# Reading a nanobody interface on an anti-sigma factor antagonist

The target is an anti-sigma factor antagonist from Lentzea, possibly a single domain of it. Proteins of this family help control bacterial transcription by binding anti-sigma factors.

Target: MRMSEHVPDVPDSVTATEVDGVPVVRVTGEVDEHTVEPIRSALTAQFDRHSPAIVLDLCATTFFGSTGLSVLVESQQRAENQDVVFAVVAPQRAVLRPMAVTGVDRVVHVHQTLPDALAAVRIQLVS

The binder is a nanobody, which reaches its target mainly through three loops, CDR1 to CDR3. The surface it covers is mixed. Val85 and Ala87 on one strand, with Ala120 and Val121 on a helix, form a greasy patch, and His109 and His111 sit on a neighboring strand. Around this patch lie acidic Asp83 and Glu80, polar Gln76 and Gln124, and basic Arg106.

Starting binder: QVQLVESGGSLVQPGGSLRLSCAASGRTRSTNIIGWFRQAPGKEREFVAAIRLLNLRTNYADSAKGRFTLSRDNTKNTVYLQMNSLKPDDTAVYYCAARRRSPFSTEPEDYDYWGQGTQVTVSS

The predicted pose of the binder on its target:
């Protein structure tokens, strides 16, 4: 084992962008108790702006622990209370399996791709 | 605040197929689930199927599994119930209902808005 093998931890990243007027919060890396607060803060910022929709993009997430599941449930509940459309993008087993085991997939709206989520959001926003 | 209008109910022969529509209007952004229920004369309203609008996840009663399929129009707030292999026991008034909360429910009292119903008759 070499000294240089341990690279300094690259921060997991949370970015907020906008696609076709829809806020997209994108998460890269591991989601656990040490990394969850920037995610919670980014989502809170979108809810505080009273955006009509929010997409949480987890497609680049490599690990998804129980604190991530809690954020999903909290965010869905807040979305219902604020009349906000909340969608999650997660094609990978690392996110889907924990959601299925806990039943969270019966609560939050998971999509395979960002384009699919955005299309569904757009339909939902039309009355 | 949400209006639901069912259509497509008809008389069909056993083994036949029918597609019901549920058109939603009004403040539909807050609706997470559209469910279908049915009520035969002298019976209680019973759960048939439900779809979560945003990601199209579905939940079917045992009596509907394998024969009925829910789908959503990809351009508007209309849900379809495709009913195949119809049996006389499927004869009922079919209602669509809207639920604000995201978890599925099979209980009529958990649904917030209801349509007026459409008659489906399966007779030999």
């Amino acid at each position: 084992m070499r000294m240089s093998e341990h690279v300094p931890d690259v921060p997991d990243s949370v970015t907020a962008t906008e696609v076709d007027g829809v806020p997209v919060v994108r998460v890269t890396g591991e989601v656990d108790e040490h990394t969850v607060e920037p995610i919670r803060s980014a989502l809170t910022a979108q809810f505080d702006r009273h955006s009509p929709a929010i997409v949480l993009d987890l497609c680049a997430t490599t690990f998804f622990g129980s604190t991530g599941l809690s954020v999903l449930v909290e965010s869905q509940q807040r979305a219902e209370n604020q009349d906000v459309v909340f969608a999650v993008v997660a094609p990978q087993r690392a996110v889907l399996r924990p959601m299925a085991v806990t039943g969270v997939d019966r609560v939050v709206h998971v999509h395979q791709t960002l384009p699919d989520a955005l299309a569904a959001v757009r339909i939902q926003l039309v009355s | 605040q949400v209006q639901l209008v069912e259509s497509g109910g008809s008389l069909v022969q056993p083994g036949g197929s029918l597609r019901l529509s549920c058109a939603a209007s009004g403040r539909t952004r807050s609706t997470n689930i559209i469910g279908w229920f049915r009520q035969a004369p002298g019976k209680e309203r019973e759960f048939v199927a439900a779809i979560r609008l945003l990601n199209l996840r579905t939940n079917y009663a045992d009596s509907a599994k394998g024969r009925f399929t829910l789908s959503r129009d990809n351009t508007k707030n209309t849900v379809y119930l495709q009913m195949n292999s119809l049996k006389p026991d499927d004869t009922a008034v079919y209602y669509c209902a809207a639920r604000r909360r995201s978890p599925f429910s099979t209980e009529p009292e958990d649904y917030d808005y209801w349509g007026q119903g459409t008659q489906v008759t399966v007779s030999s």

Residues are numbered sequentially along each chain, not by an antibody scheme. In the starting model, CDR1 lay near Asp83 and Gln124, CDR2 placed Leu54 on the greasy patch, and CDR3 met Glu80. Every structure and every verdict here is a model's prediction; nothing was measured in a laboratory.

Each candidate below was built on the reference, meaning the best design up to that point.

## 1. Arg57Leu

The first candidate carried Arg57Leu, in CDR2, and the predicted effect was positive. Arg57 had only grazed the target's Asp105, and Leu57 did the same. Elsewhere, the binder's Arg27 and Arg29 lost their salt bridges with the target's Asp83, which would not suggest a gain. The contacts therefore leave the result unexplained. Leu57 was carried forward in the new reference.

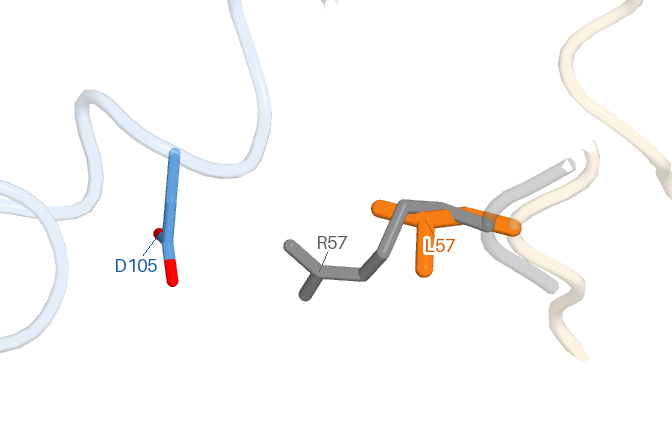
Close-up of Arg57Leu, with the old side chain in gray, the new one in orange and the target's Asp105 in blue. Dashes in these pictures mark polar contacts in a single prediction; the text follows the consensus of the predictions, so the two can differ.

## 2. Asn55Phe

Next came Asn55Phe, also in CDR2, which was strongly disfavored by the calculation. Asn55 had rested against the target's His109. With Phe55 the model found no placement it could trust, so no new contacts can be read. Phenylalanine is much bulkier than asparagine and lacks its polar group, and this spot may not accommodate that change. The reference stayed as it was.

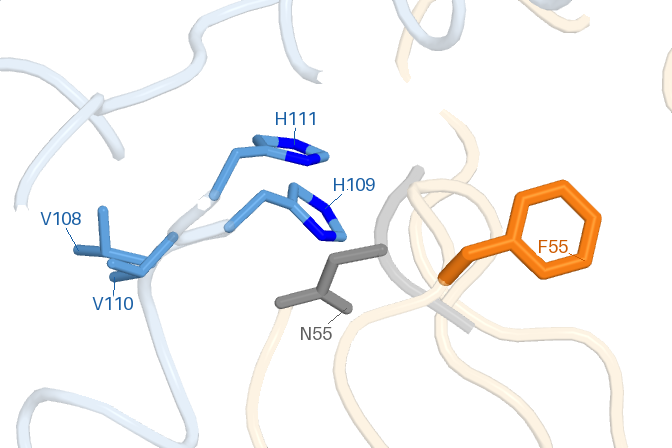
Close-up of Asn55Phe, with the target's Val108, His109, Val110 and His111.

## 3. Arg101Asp

In CDR3, the replacement was Arg101Asp. It was predicted to weaken binding by a wide margin. Arg101 had formed a salt bridge with the target's Glu80, while the position of Asp101 could not be modelled reliably. The likely reason is charge: aspartate would put a negative group where a positive one had met an acidic partner. The reference kept Arg101.

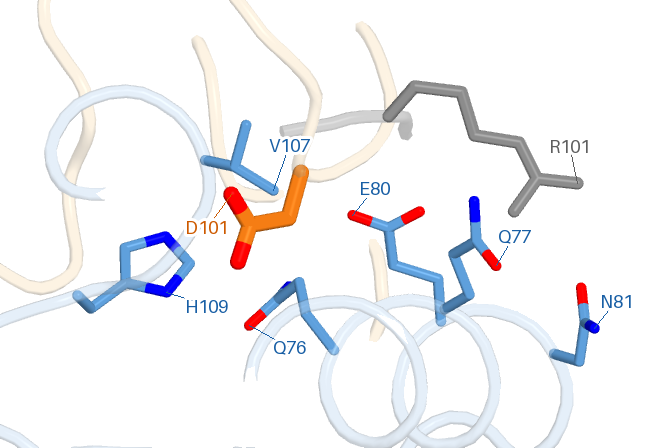
Close-up of Arg101Asp, laid onto the earlier design's pose, with the target's Gln76, Gln77, Glu80, Asn81, Val107 and His109.

## 4. Ser102Asp

The neighboring CDR3 residue was changed in Ser102Asp, and the predicted effect was strongly negative. Ser102 had touched the target's Gln76, hydrogen-bonded to Glu80 through both its backbone and its side chain, and reached the backbone of Val107 with its side chain. None of this could be confirmed for Asp102, whose pose was uncertain. A negative charge beside Glu80 is a plausible cause. Ser102 remained in the reference.

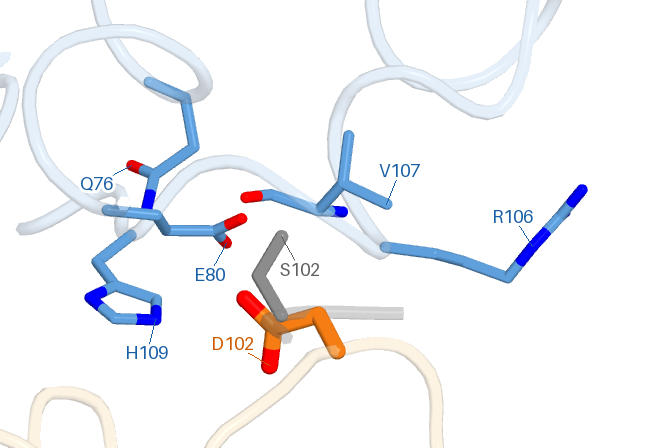
Close-up of Ser102Asp, with the target's Gln76, Glu80, Arg106, Val107 and His109.

## 5. Leu54Asp

Leu54Asp altered the CDR2 residue on the greasy patch, and the calculation disfavored it heavily. Leu54 had nestled against the target's Val85, Ala87, His109, Ala120 and Gln124. Asp54 gave no dependable pose. A charged side chain is probably a poor match for a spot lined largely by apolar residues. The reference did not change.

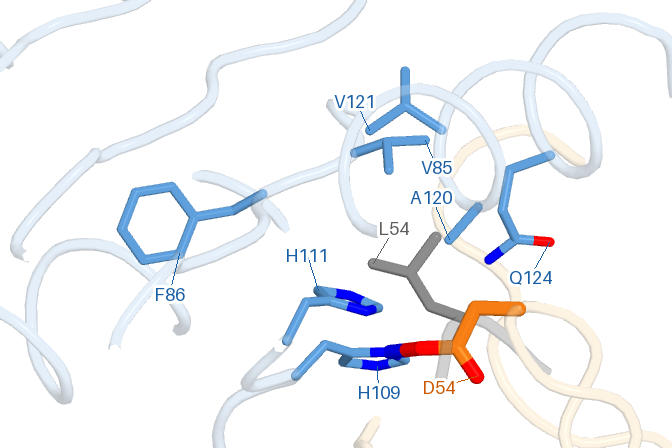
Close-up of Leu54Asp, with the target's Val85, Phe86, His109, His111, Ala120, Val121 and Gln124.

## 6. Thr31Tyr, Leu54Thr and Asn55Leu

This candidate combined Thr31Tyr in CDR1 with Leu54Thr and Asn55Leu in CDR2. Together they were predicted to weaken binding severely. Thr31 had offered a backbone hydrogen bond to the target's Gln124, Leu54 had covered the greasy patch, and Asn55 had leaned on His109. No replacement could be placed with confidence. Losing leucine's apolar bulk at position 54 may have hurt, but this trio alone cannot assign the blame. The reference stood.

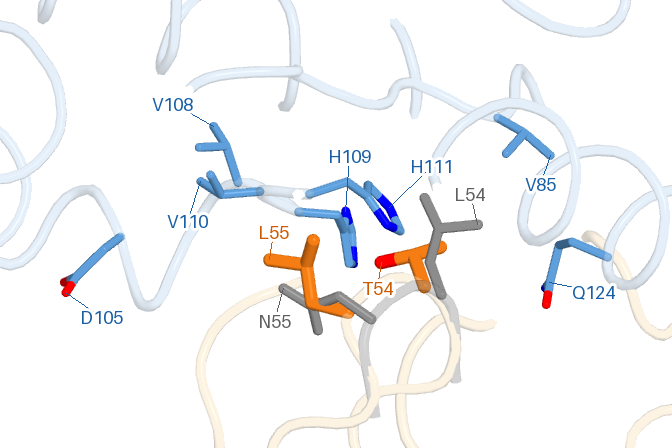
Close-up of Leu54Thr and Asn55Leu, laid onto the earlier design's pose, with the target's Val85, Asp105, Val108, His109, Val110, His111 and Gln124.

## 7. Arg52Lys

Arg52Lys swapped one basic CDR2 residue for another, and it was favored by the calculation. The side chain of Arg52 had hydrogen-bonded to the backbone of the target's Arg106, Val107 and Val108, and had lain against Arg106 and His109. Lys52 kept only the bond to the backbone of Arg106 and the contact with His109. Positive charge was preserved, but the thinner set of contacts does not explain the improvement. Lys52 joined the reference.

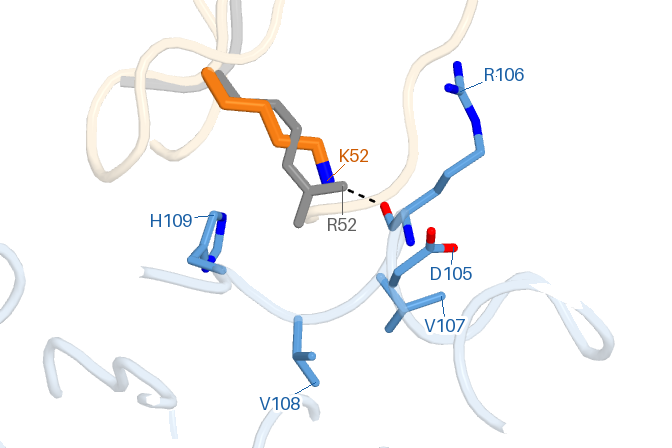
Close-up of Arg52Lys, with the target's Asp105, Arg106, Val107, Val108 and His109.

## 8. Ser30Asp, Leu53Ser and Ser102Arg

Here Ser30Asp in CDR1, Leu53Ser in CDR2 and Ser102Arg in CDR3 arrived together, and the predicted effect was strongly negative. Ser30 had sat against the target's Asp83, Leu53 had brushed Gln124, and Ser102 had bonded to Glu80 and the backbone of Val107. The new side chains had no trustworthy positions. Asp30 would bring a negative charge near Asp83, a possible contributor, though none of the three was isolated. The reference was retained.

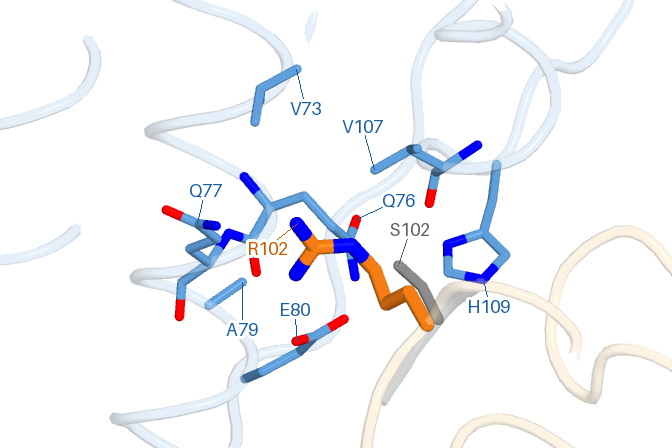
Close-up of Ser102Arg, laid onto the earlier design's pose, with the target's Val73, Gln76, Gln77, Ala79, Glu80, Val107 and His109.

## 9. Gly26His, Arg29Leu and Ser102Asn

Gly26His and Arg29Leu, both in CDR1, were joined by Ser102Asn in CDR3. The calculation disfavored the set by a large margin. Gly26 had made no lasting contact. Arg29 had hydrogen-bonded through its side chain to the backbone of the target's Asp83, lain along Val85 and Leu125, and bonded to Gln124 through its own backbone. Ser102 had its usual links to Glu80 and Val107. The new pose was unreliable. Leucine cannot replace arginine's side-chain hydrogen bond, which may have mattered, but the effects cannot be separated. The reference was unchanged.

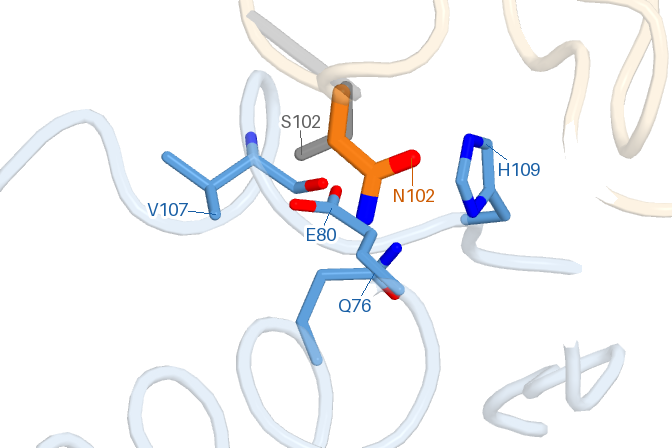
Close-up of Ser102Asn, laid onto the earlier design's pose, with the target's Gln76, Glu80, Val107 and His109.

## 10. Leu54Thr

Leu54Thr now appeared without companions, and it was predicted to weaken binding greatly. Leu54 had covered the target's Val85, Ala87, His109, Ala120 and Val121, whereas Thr54 had no confident placement. Threonine is smaller and more polar, so it probably fills this apolar patch less well. This replacement alone was thus enough for a large predicted loss, although Tyr31 and Leu55 from the earlier trio remained unjudged. Leu54 stayed.

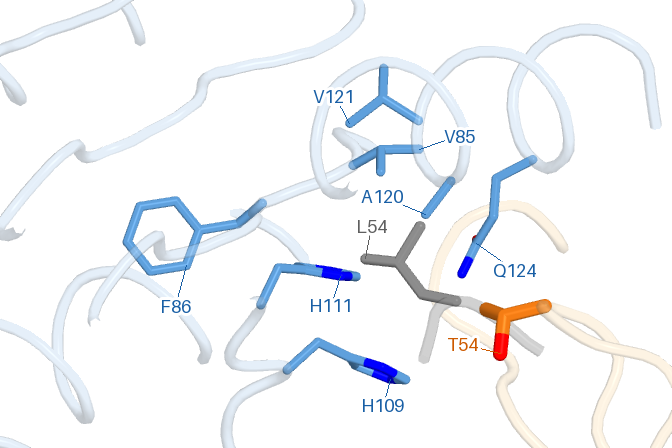
Close-up of Leu54Thr, with the target's Val85, Phe86, His109, His111, Ala120, Val121 and Gln124.

## 11. Thr31Ile, Leu57Arg and Ser102Leu

This candidate brought Thr31Ile in CDR1, Leu57Arg in CDR2, which restored the starting residue, and Ser102Leu in CDR3. The predicted effect was positive. Ile31 kept the backbone hydrogen bond to the target's Gln124, and position 57 had no lasting contact before or after. Leu102 gave up serine's side-chain hydrogen bonds but kept the backbone bond to Glu80, and it lay against Gln76, Val107, Val108 and His109. Apolar leucine plausibly suits the two valines, yet the gain belongs to the trio. All three replacements were carried forward.

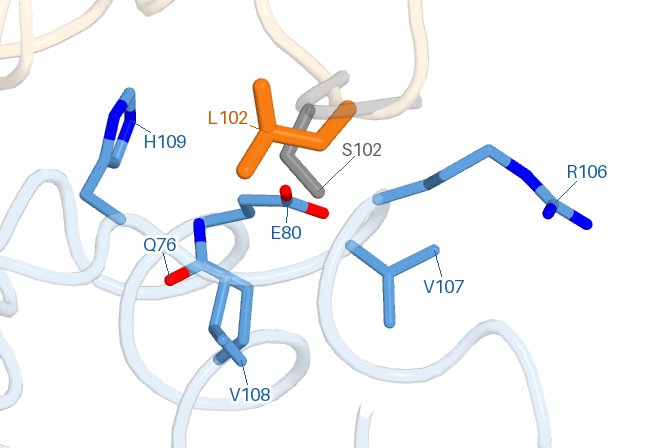
Close-up of Ser102Leu, with the target's Gln76, Glu80, Arg106, Val107, Val108 and His109.

## 12. Ile31Lys

Ile31Lys changed the new CDR1 residue, and the calculation disfavored it strongly. The contact seen for Ile31 was a backbone hydrogen bond to the target's Gln124, while Lys31 could not be placed reliably. Since a lysine backbone can form the same kind of bond, the contacts do not account for the drop. Ile31 stayed in the reference.

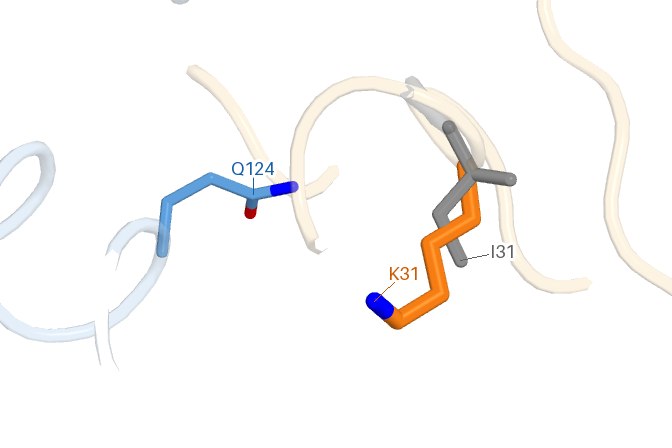
Close-up of Ile31Lys, laid onto the earlier design's pose, with the target's Gln124.

## 13. Asn55Asp

With Asn55Asp, position 55 in CDR2 was changed alone, and the replacement was predicted to strengthen binding. Asn55 had rested against the target's His109. Asp55 did too, and its side chain also hydrogen-bonded to the backbone of Val110. Nearby, Lys52 traded its bond to the backbone of Arg106 for bonds to the backbone of Asp105 and Val108, while Leu54 lost touch with Ala120 and Val121. Aspartate's compact, polar side chain probably helped through the added hydrogen bond. Asp55 entered the reference.

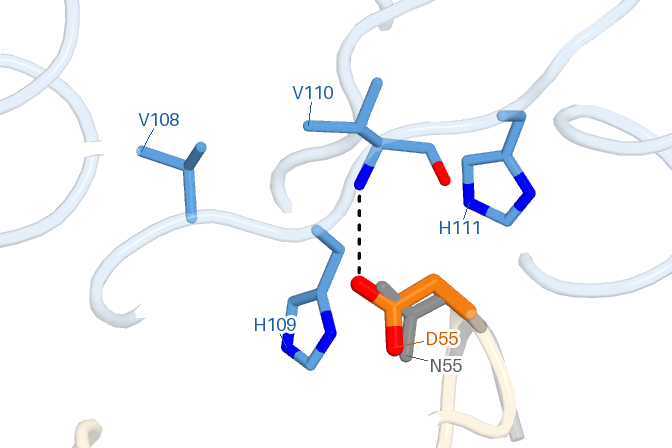
Close-up of Asn55Asp, with the target's Val108, His109, Val110 and His111.

## 14. Arg29Lys, Ser30Phe and Leu53Ile

Arg29Lys and Ser30Phe in CDR1 were paired with Leu53Ile in CDR2, and the predicted effect was negative, though less severe than in the heaviest losses. Arg29 had lain against the target's Pro52, Asp83 and Leu125 and hydrogen-bonded to the backbone of Asp83. Lys29 showed only a backbone bond to Gln124. Phe30 still touched Asp83, and Ile53 merely grazed His109 and Gln124. Lysine has fewer hydrogen-bonding groups than arginine, a possible factor, but the three changes cannot be untangled. The reference held.

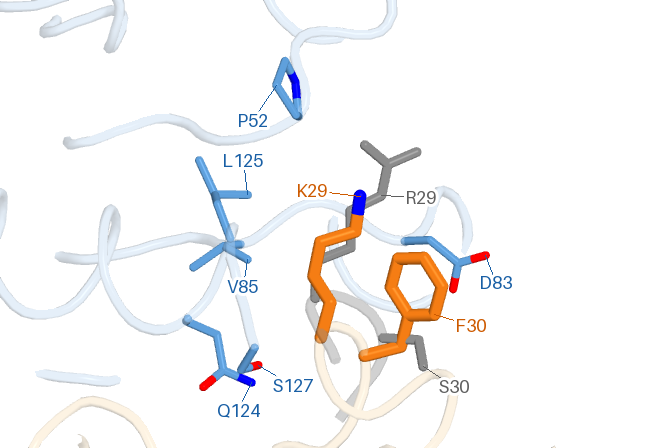
Close-up of Arg29Lys and Ser30Phe, with the target's Pro52, Asp83, Val85, Gln124, Leu125 and Ser127.

## 15. Lys52Asp

Lys52Asp reversed the charge at a CDR2 position, and it was predicted to weaken binding drastically. The side chain of Lys52 had hydrogen-bonded to the backbone of the target's Asp105 and Val108 and rested on His109. Asp52 still met His109, now with a hydrogen bond, but lost the other two partners. Elsewhere, Arg27 lost its salt bridge with Asp83. A negative charge close to Asp105 is a likely part of the problem. Lys52 was kept.

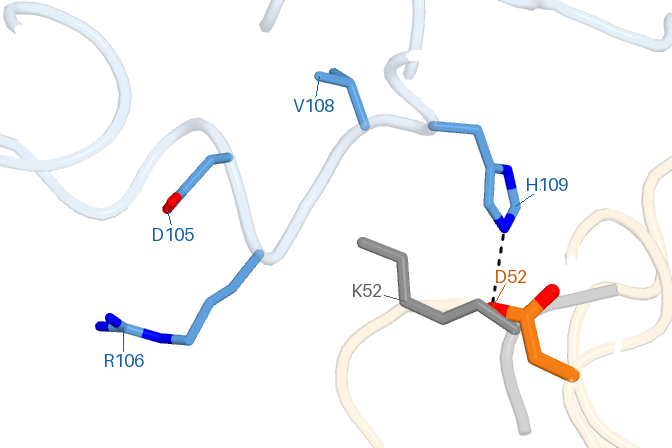
Close-up of Lys52Asp, with the target's Asp105, Arg106, Val108 and His109.

## 16. Asp55Gln, Arg57Phe and Pro103Trp

The last candidate joined Asp55Gln and Arg57Phe in CDR2 with Pro103Trp in CDR3, and the calculation disfavored it by a wide margin. Asp55 had touched His109 and bonded to the backbone of Val110, Arg57 had skimmed Val110, and Pro103 had lain against Arg106 and Val107, all on the target. The replacements had no dependable pose. Tryptophan is far larger than proline and may not have fitted, but no single change can be blamed. The reference survived intact.

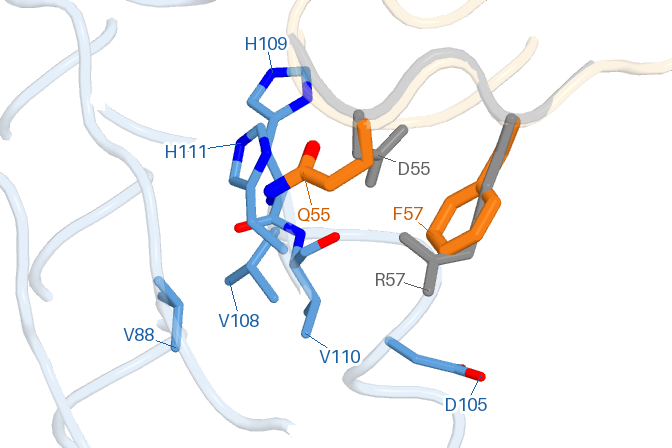
Close-up of Asp55Gln and Arg57Phe, laid onto the earlier design's pose, with the target's Val88, Asp105, Val108, His109, Val110 and His111.

## The final design

The best design overall was therefore the reference set by Asn55Asp. It differs from the start by Thr31Ile, Arg52Lys, Asn55Asp and Ser102Leu, with Arg57 back in place, and is predicted to bind far better than the starting binder.

Final binder: QVQLVESGGSLVQPGGSLRLSCAASGRTRSINIIGWFRQAPGKEREFVAAIKLLDLRTNYADSAKGRFTLSRDNTKNTVYLQMNSLKPDDTAVYYCAARRRLPFSTEPEDYDYWGQGTQVTVSS

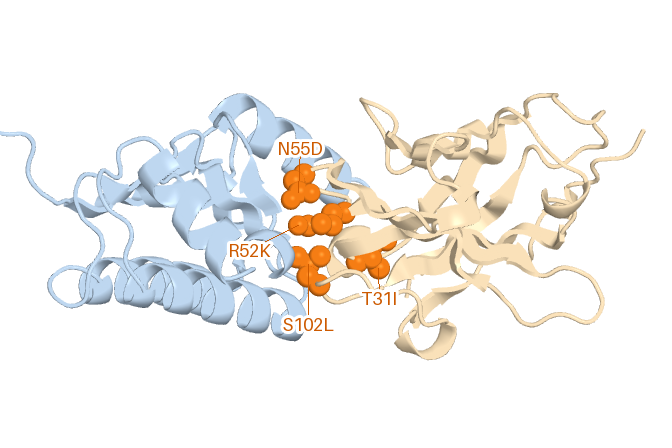
The whole final complex, with the target in pale blue, the binder in pale orange and the side chains that differ from the start as orange spheres.

## What this target wants from a binder

The predictions favor an apolar side chain at position 54, over the target's Val85, Ala87 and His109. Leucine served there, and aspartate and threonine each failed alone. At position 52 they favor a positive charge, with lysine ahead of arginine and aspartate strongly disfavored. Position 101 favors arginine facing Glu80, and acid there should be avoided.

Position 55 favors a small polar residue, with aspartate ahead of asparagine. Phenylalanine failed alone, while leucine and glutamine failed only in company. At position 102, aspartate was disfavored by itself. Leucine looks suitable beside Val107 and Val108, but it arrived in a successful trio, so its own share is unknown. The same doubt covers isoleucine at 31, where lysine clearly did worse.

Arginine at 29 is a sensible choice near Asp83, though its replacements were tested only in groups. Position 57 remains unsettled, since leucine helped early and arginine returned within a better trio. In short, the predictions favor a greasy center, basic residues facing the target's acidic ones, and no added negative charge near Glu80 or Asp105.